# Minibinder design against an Acidothermus anti-sigma-factor antagonist

The target was an anti-sigma-factor antagonist from Acidothermus, or possibly one domain of it. The site was a largely helical surface where nonpolar side chains lay among polar ones.

Target sequence: MTTMTADSLGSVSTTVLADGIVVRLGGSLDAASLPELRAALLTERPEGRDDVLVDASRVTEVHERALAILVAAVSWAEQTGGRLQFAAMSPALAETARYFAVHDLLPLLPGPGGRAERAALTVAGDGC

Starting binder, 80 residues: MEKRKLRILVQDIKTKKIEIYEAEVNGNPSSPPEFKLEKISYYVLLAQYDGKAIYVGFVKDYKTLQKLVKEIYEDYIKNR

Backbone model:
Amino acid sequence: MTTMTADSLGSVSTTVLADGIVVRLGGSLDAASLPELRAALLTERPEGRDDVLVDASRVTEVHERALAILVAAVSWAEQTGGRLQFAAMSPALAETARYFAVHDLLPLLPGPGGRAERAALTVAGDGC
Amino acid sequence: MEKRKLRILVQDIKTKKIEIYEAEVNGNPSSPPEFKLEKISYYVLLAQYDGKAIYVGFVKDYKTLQKLVKEIYEDYIKNR
């Protein structure tokens, strides 16, 4: 019985939108994943500015070089007039980012929870 | 061959400072960069040649950073 499944293999998929892209990451992001990660996240785009949203909720393991690509991609997007943000991070990604002290460099998008929290604060906090 | 440029991004993890360096094949600039980063720090290095990432990694000290950048510059700009 093999221990590998489709979910354990590294995966990178890209969906192109009108004004940005969504990159979905899953499985073990290791040396085999690096070419796809670089292509998805570090390719210079003709428009010179793209918003990138990364869904990393299904990442089960991230190796050091893959983490470096994520950090570099955030910084590169900022320096080229774009923005890269995470819609979600798996616990494995978050823990590895903390271990390498780069968790502050991986921005999370304030999603539905953020809107709900803001709305709740408006109702209760505005009453203050 | 208009896209024969080397681009190097270095981010200091402690200070979050980012520096970018660009060089063209045919010698502009003719030597590798000297970064204005803290010399006791930790970095992420991205190098792109012709729009493609050719190096991405964490670099644990300034001497190693200088050595890597010099090697990349020589491989892609001077020794081609």
């Amino acid at each position: 019985m093999t221990t590998m499944t489709a979910d354990s293999l590294g995966s990178v998929s890209t969906t192109v939108l009108a004004d940005g892209i969504v990159v979905r990451l899953g499985g073990s992001l290791d040396a085999a994943s690096l070419p796809e990660l670089r292509a998805a996240l570090l390719t210079e785009r003709p428009e010179g500015r793209d918003d990138v949203l990364v869904d990393a909720s299904r990442v089960t393991e991230v190796h050091e070089r893959a983490l470096a690509i994520l950090v570099a991609a955030v910084s590169w997007a900022e320096q080229t007039g774009g923005r890269l943000q995470f819609a979600a991070m798996s616990p494995a990604l978050a823990e590895t980012a903390r271990y390498f002290a780069v968790h502050d460099l991986l921005p999370l998008l304030p999603g539905p929870g953020g809107r709900a929290e803001r709305a709740a604060l408006t109702v209760a906090g505005d009453g203050c | 061959m208009e896209k024969r440029k080397l681009r190097i991004l270095v981010q200091d993890i402690k200070t979050k400072k980012i520096e970018i360096y660009e060089a063209e094949v045919n010698g502009n600039p003719s030597s590798p960069p000297e970064f204005k980063l803290e010399k006791i720090s930790y970095y992420v290095l991205l190098a792109q040649y012709d729009g493609k990432a050719i190096y991405v990694g964490f670099v644990k000290d300034y001497k190693t950073l200088q050595k890597l950048v010099k090697e990349i510059y020589e491989d892609y700009i001077k020794n081609r």

The starting binder laid its β-strands across the site, reaching from the target's R38 and L42, over A68, A72 and W76, to F100, V102 and L105. All structures and binding outcomes here were predicted by computer, and none was measured. Each step made one or more replacements in the working design, the best binder up to that point, and was compared with it.

## Step 1: L46S

The binder bearing L46S was predicted to hold the target better than the starting design. On the third strand, L46 had rested against the target's L42, A72 and W76. Serine kept only W76, but gained a hydrogen bond to it. Tryptophan's ring NH can donate to a hydroxyl, so a small polar partner probably suited this spot better than leucine's bulk. L46S was carried forward.

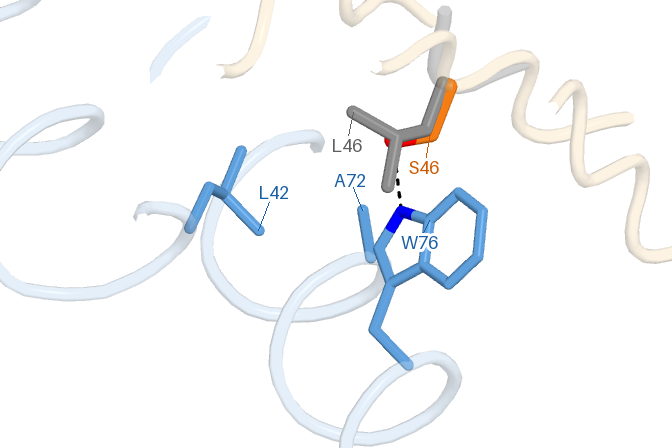
L46S near the target's L42, A72 and W76, with the old side chain gray, the new one orange and target residues blue. Only one of the repeated predictions is pictured each time, with dashes for its possible hydrogen bonds; only those that persist from model to model count as bonds in the text.

## Step 2: R7Y and V44A

R7Y with V44A was predicted to weaken binding greatly, and both were dropped. Binder R7, on the first strand, had lain against the target's W76, and V44, on the third, against V71 and A72. The variant could not be placed reliably on the target. Alanine may have left a gap, or tyrosine may have fitted poorly beside W76.

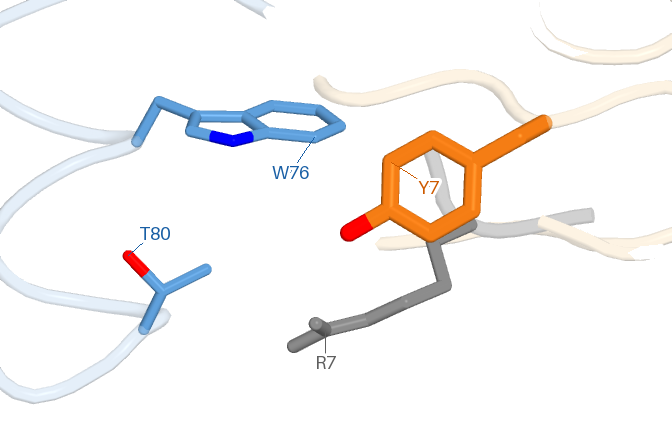
R7Y with the target's W76 and T80.

## Step 3: Q48R and V56A

The variant with Q48R and V56A showed a gain in predicted affinity. At binder position 48, on the third strand, arginine preserved glutamine's hydrogen bond to the target's L42 backbone and its contact with W76. It also reached the target's E44, whose negative charge plausibly favored it. On the fourth strand, V56 had met the target's L42, A68 and I69, whereas alanine met only I69. Neither replacement was tested alone, and both joined the working design.

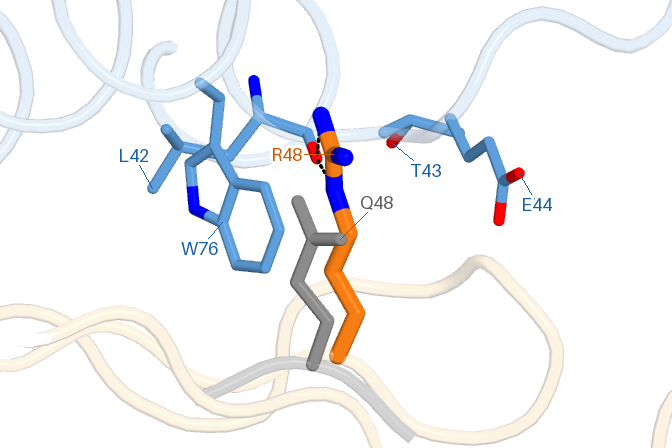
Q48R with the target's L42, T43, E44 and W76.

## Step 4: L9N, R48E, Y49L and A53P

Against the working design, L9N, R48E, Y49L and A53P lowered predicted affinity sharply and were discarded. No dependable complex emerged. Binder L9 had covered the target's S75 and W76, A53 had met R38 and L42, and Y49 had no consistent contact. Glutamate at 48 may have repelled the target's E44, while proline, lacking a backbone NH, may have disrupted the fourth strand.

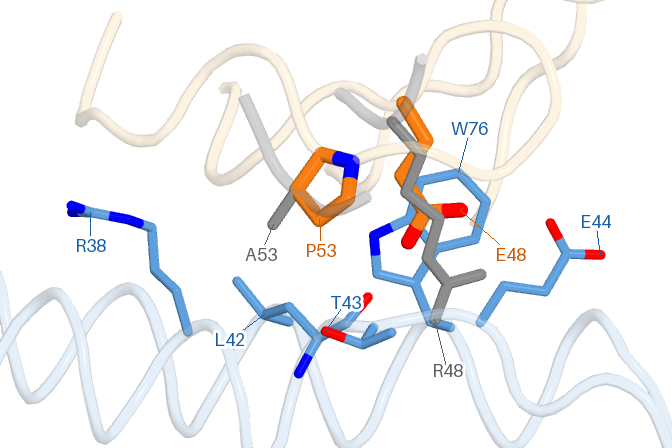
R48E and A53P laid onto the earlier pose, near the target's R38, L42, E44 and W76.

## Step 5: V69A

The binder bearing V69A was predicted to bind far more weakly, so valine stayed. This residue sat in the binder's helix without lasting target contact, yet the variant had no reliable placement. Contacts did not explain the loss; valine may have supported the fold behind the strands.

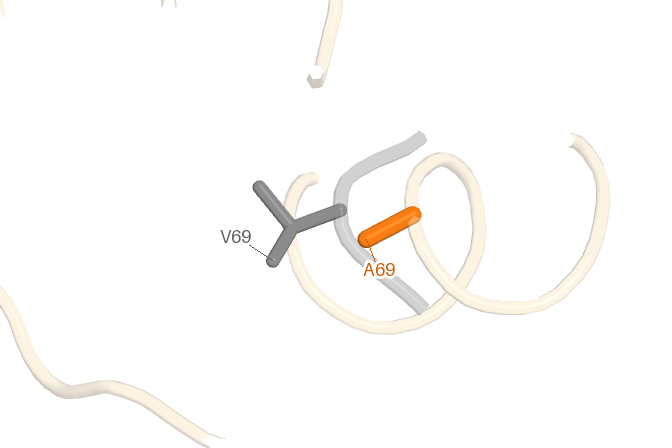
V69A laid onto the earlier pose, with no target residue close enough to draw.

## Step 6: L9D, I20L, S46H and A56S

For L9D, I20L, S46H and A56S together, predicted affinity fell steeply, and none was kept. The binding geometry was unresolved. Histidine may have been too large to reproduce the hydrogen bond from binder S46 to the target's W76. Aspartate and serine introduced polarity where L9 and A56 had met the target's W76 and I69. I20L reshaped a second-strand side chain that had touched the target's Q79.

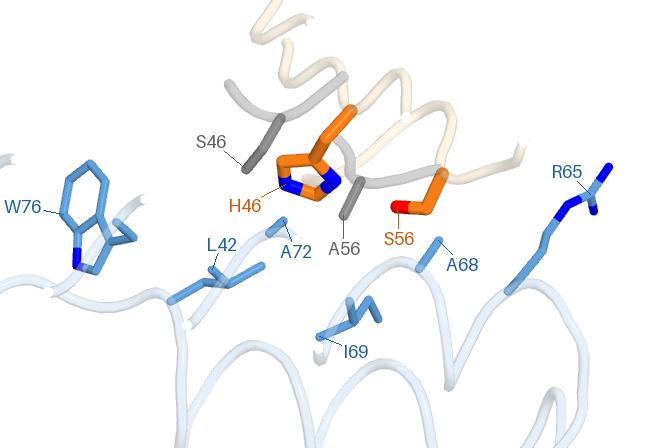
S46H and A56S near the target's L42, I69, A72 and W76.

## Step 7: I8D, I18S, R48F and G57L

The variant with I8D, I18S, R48F and G57L suffered a large predicted loss and was set aside. Its position on the target was uncertain. Phenylalanine could not supply the charge or side-chain hydrogen bonding of binder R48, and serine offered less surface than I18 had presented to the target's S75 and Q79. Binder I8 and G57 had only grazed the target, so any harm there may have come through the fold.

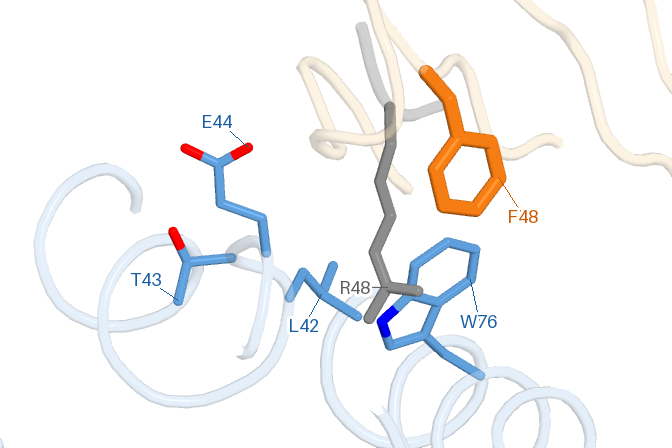
R48F with the target's L42, T43, E44 and W76.

## Step 8: K52E and A53G

Relative to the working design, K52E and A53G greatly reduced expected affinity, and the pair was rejected. No trustworthy complex was obtained. On the fourth strand, K52 had made no regular target contact, while A53 had touched the target's R38 and L42. Losing that methyl group could have mattered, as could reversing a charge near the target's E44.

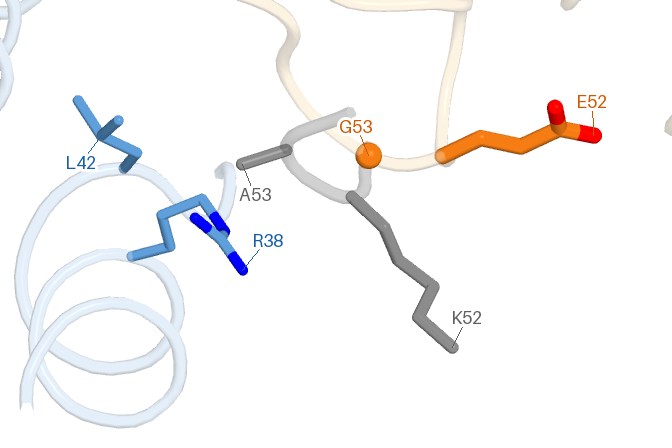
A53G and K52E laid onto the earlier pose, near the target's R38 and L42.

## Step 9: A53G and G57E

The binder bearing A53G and G57E was predicted to bind much worse and was not retained. Glycine traded alanine's contacts with the target's R38 and L42 for a hydrogen bond between its own backbone and that of L42. Binder E57 only brushed the target's R65 and A68, with no salt bridge. These modest shifts did not readily explain so large a loss.

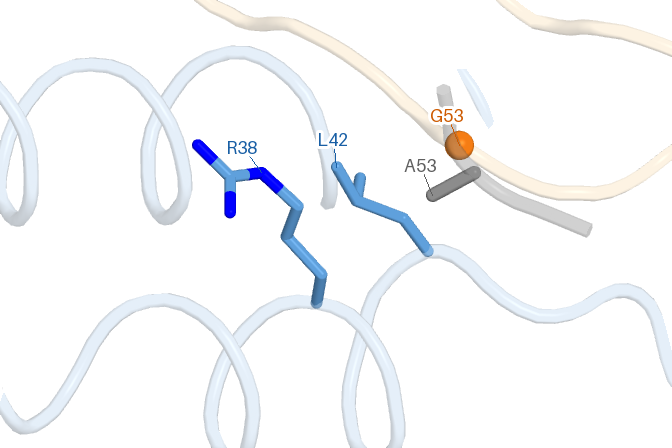
A53G with the target's R38 and L42.

## Step 10: L9M, I13L, R48D and A56S

With L9M, I13L, R48D and A56S, computed affinity dropped heavily, and the working design stood. The variant had no convincing placement. Binder positions 9 and 13 stayed nonpolar, the latter in a loop that had met the target's V102 and L105. Likelier culprits were aspartate, short and negative near the target's E44, and serine, polar beside its I69, though neither was isolated.

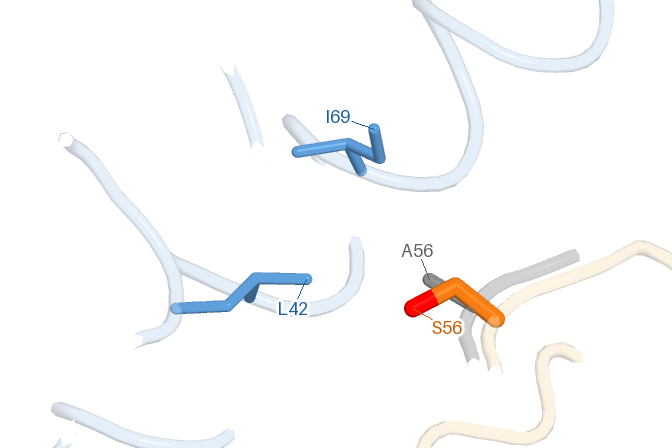
A56S laid onto the earlier pose, near the target's L42 and I69.

## Step 11: R7Q and A56R

The variant with R7Q and A56R showed a large loss in predicted affinity and was abandoned. How it would sit on the target was unclear. In the working design, R7 touched the target's W76 and formed a salt bridge with E44, which neutral glutamine could not do. Arginine at binder position 56 may also have been too long and charged for the space by the target's I69.

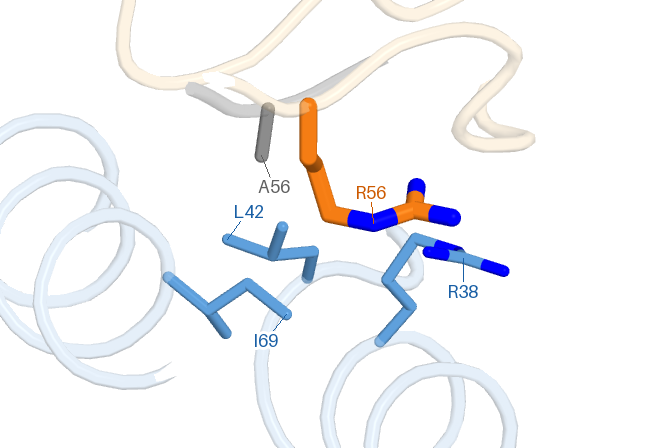
A56R laid onto the earlier pose, near the target's R38, L42 and I69.

## Step 12: V44M

V44M left predicted affinity about level with the working design, so valine remained. Methionine met the same target residues, V71 and A72. This nonpolar patch apparently accepted a longer, flexible side chain without rewarding it.

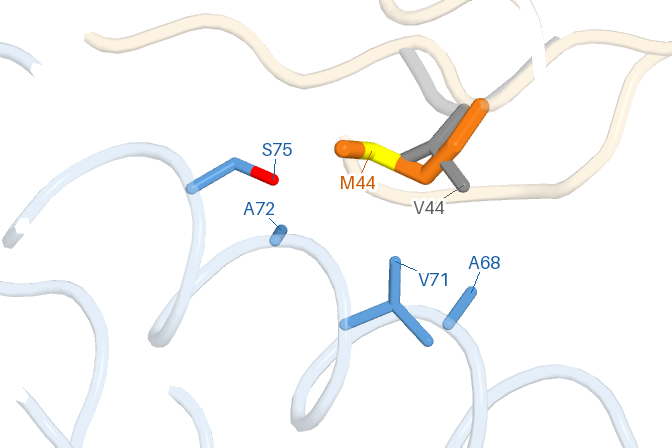
V44M with the target's A68, V71, A72 and S75.

## Step 13: Y42T and V44W

The binder bearing Y42T and V44W was expected to bind far less well, and neither was adopted. In a binder loop, Y42 had hydrogen-bonded to the target's F100 backbone; the shorter threonine lost that contact. Tryptophan kept the target's V71 and A72 and added S75. Meanwhile binder Q11 and I18 both lost S75, I13 lost the target's L105 and gained A101, and L9 gained Q79. The large ring may have displaced its neighbors, though the lost loop bond could also have been responsible.

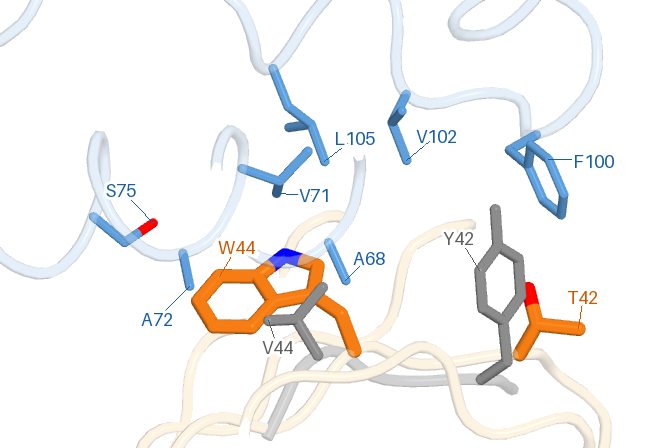
V44W and Y42T near the target's V71, A72, S75 and F100.

## Step 14: Y42R, A53G, G57E and F58I

With Y42R, A53G, G57E and F58I, predicted affinity rose, and all four entered the working design. Binder R42 maintained the hydrogen bond to the target's F100 backbone. On the fourth strand, I58 kept the target's E64, L67 and A68 and exchanged V102 for F100. Binder G53 made a backbone hydrogen bond to the target's T43, while E57 remained peripheral. Binder A56 gained the target's A68, though I13 lost L105 and S46 lay less closely against W76.

A53G and G57E had fared badly in step 9, so the difference came from adding Y42R, F58I or both. The smaller isoleucine perhaps let the strand settle differently.

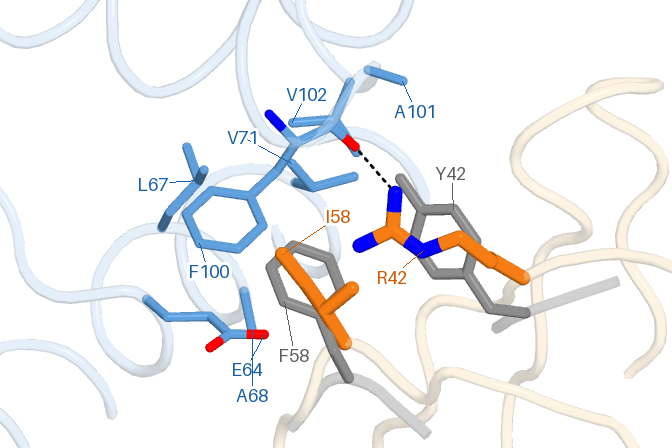
F58I and Y42R near the target's E64, L67, A68, F100 and V102.

## Step 15: L9D and I20V

The variant with L9D and I20V lost predicted affinity and was not kept. Binder D9 hydrogen-bonded to the target's Q79 but gave up leucine's contacts with S75 and W76, and the shorter V20 scarcely reached Q79. Binder R7 and G53 gained hydrogen bonds to the target's Q79 and L42, respectively. However, R7 left W76, Q11 lost its bond to S75, and V44 lost A72. The new polar contacts apparently did not repay the lost packing.

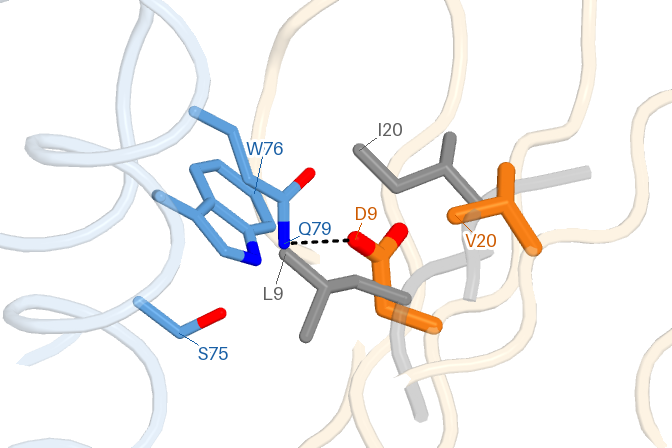
L9D and I20V with the target's S75, W76 and Q79.

## Step 16: R7L and I58V

Measured against the working design's prediction, R7L and I58V lowered computed affinity severely, and both were dropped. No reliable bound arrangement appeared. Leucine removed the charge and reach of binder R7 beside the target's W76. Valine may have underfilled the space I58 had occupied among the target's E64, L67, A68 and F100.

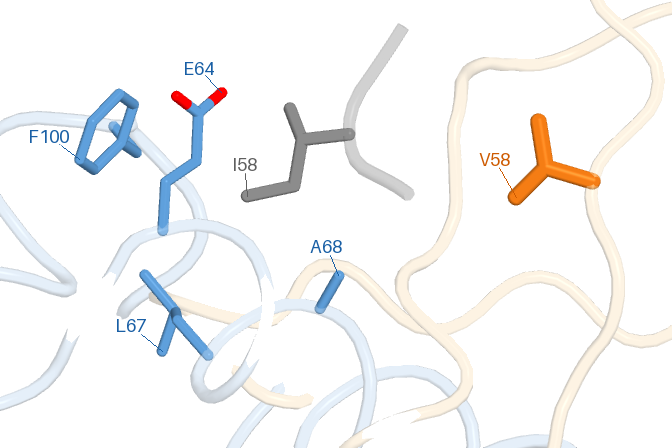
I58V laid onto the earlier pose, near the target's E64, L67, A68 and F100.

## The final design

The best design came from step 14 and carried Y42R, L46S, Q48R, A53G, V56A, G57E and F58I. It was predicted to bind far better than the starting binder, with a confidently modelled interface.

Final sequence: MEKRKLRILVQDIKTKKIEIYEAEVNGNPSSPPEFKLEKISRYVLSARYDGKGIYAEIVKDYKTLQKLVKEIYEDYIKNR

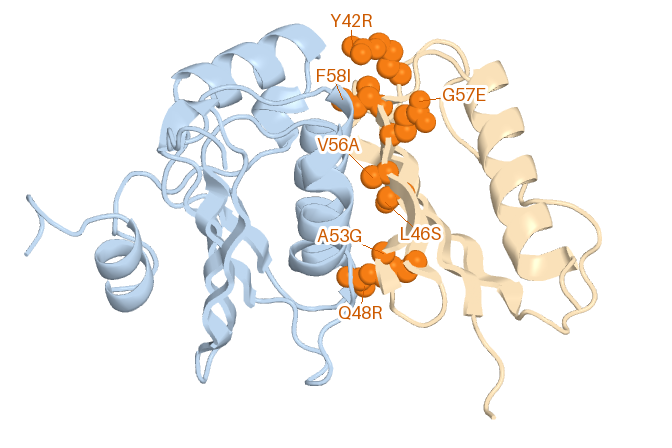
The final complex, with the target pale blue, the binder pale orange and side chains that differ from the start as orange spheres.

## What the target wanted

Around the target's S75, W76 and Q79, the predictions favored nonpolar binder residues L9, I18 and I20, with Q11 and a small S46 supplying hydrogen bonds. Near the target's E44 and W76, they favored arginines at binder positions 7 and 48. The target's backbone provided further anchors: L42 for binder R48, F100 for a long hydrogen-bond donor at 42, and T43 and E44 for the backbones of G53 and G51.

The remaining contacts favored nonpolar side chains of matched size: valine or methionine at binder position 44 against the target's V71 and A72, alanine at 56 against A68 and I69, isoleucine at 58 by L67 and F100, and I13 by V102.

The predictions argued against trimming binder V69 and against taking A53G and G57E without their accompanying replacements. They also disfavored variants that lost R7 or carried acids at 9 or 48, polar residues at 56, or alanine or tryptophan at 44, although each of these was seen only alongside other replacements.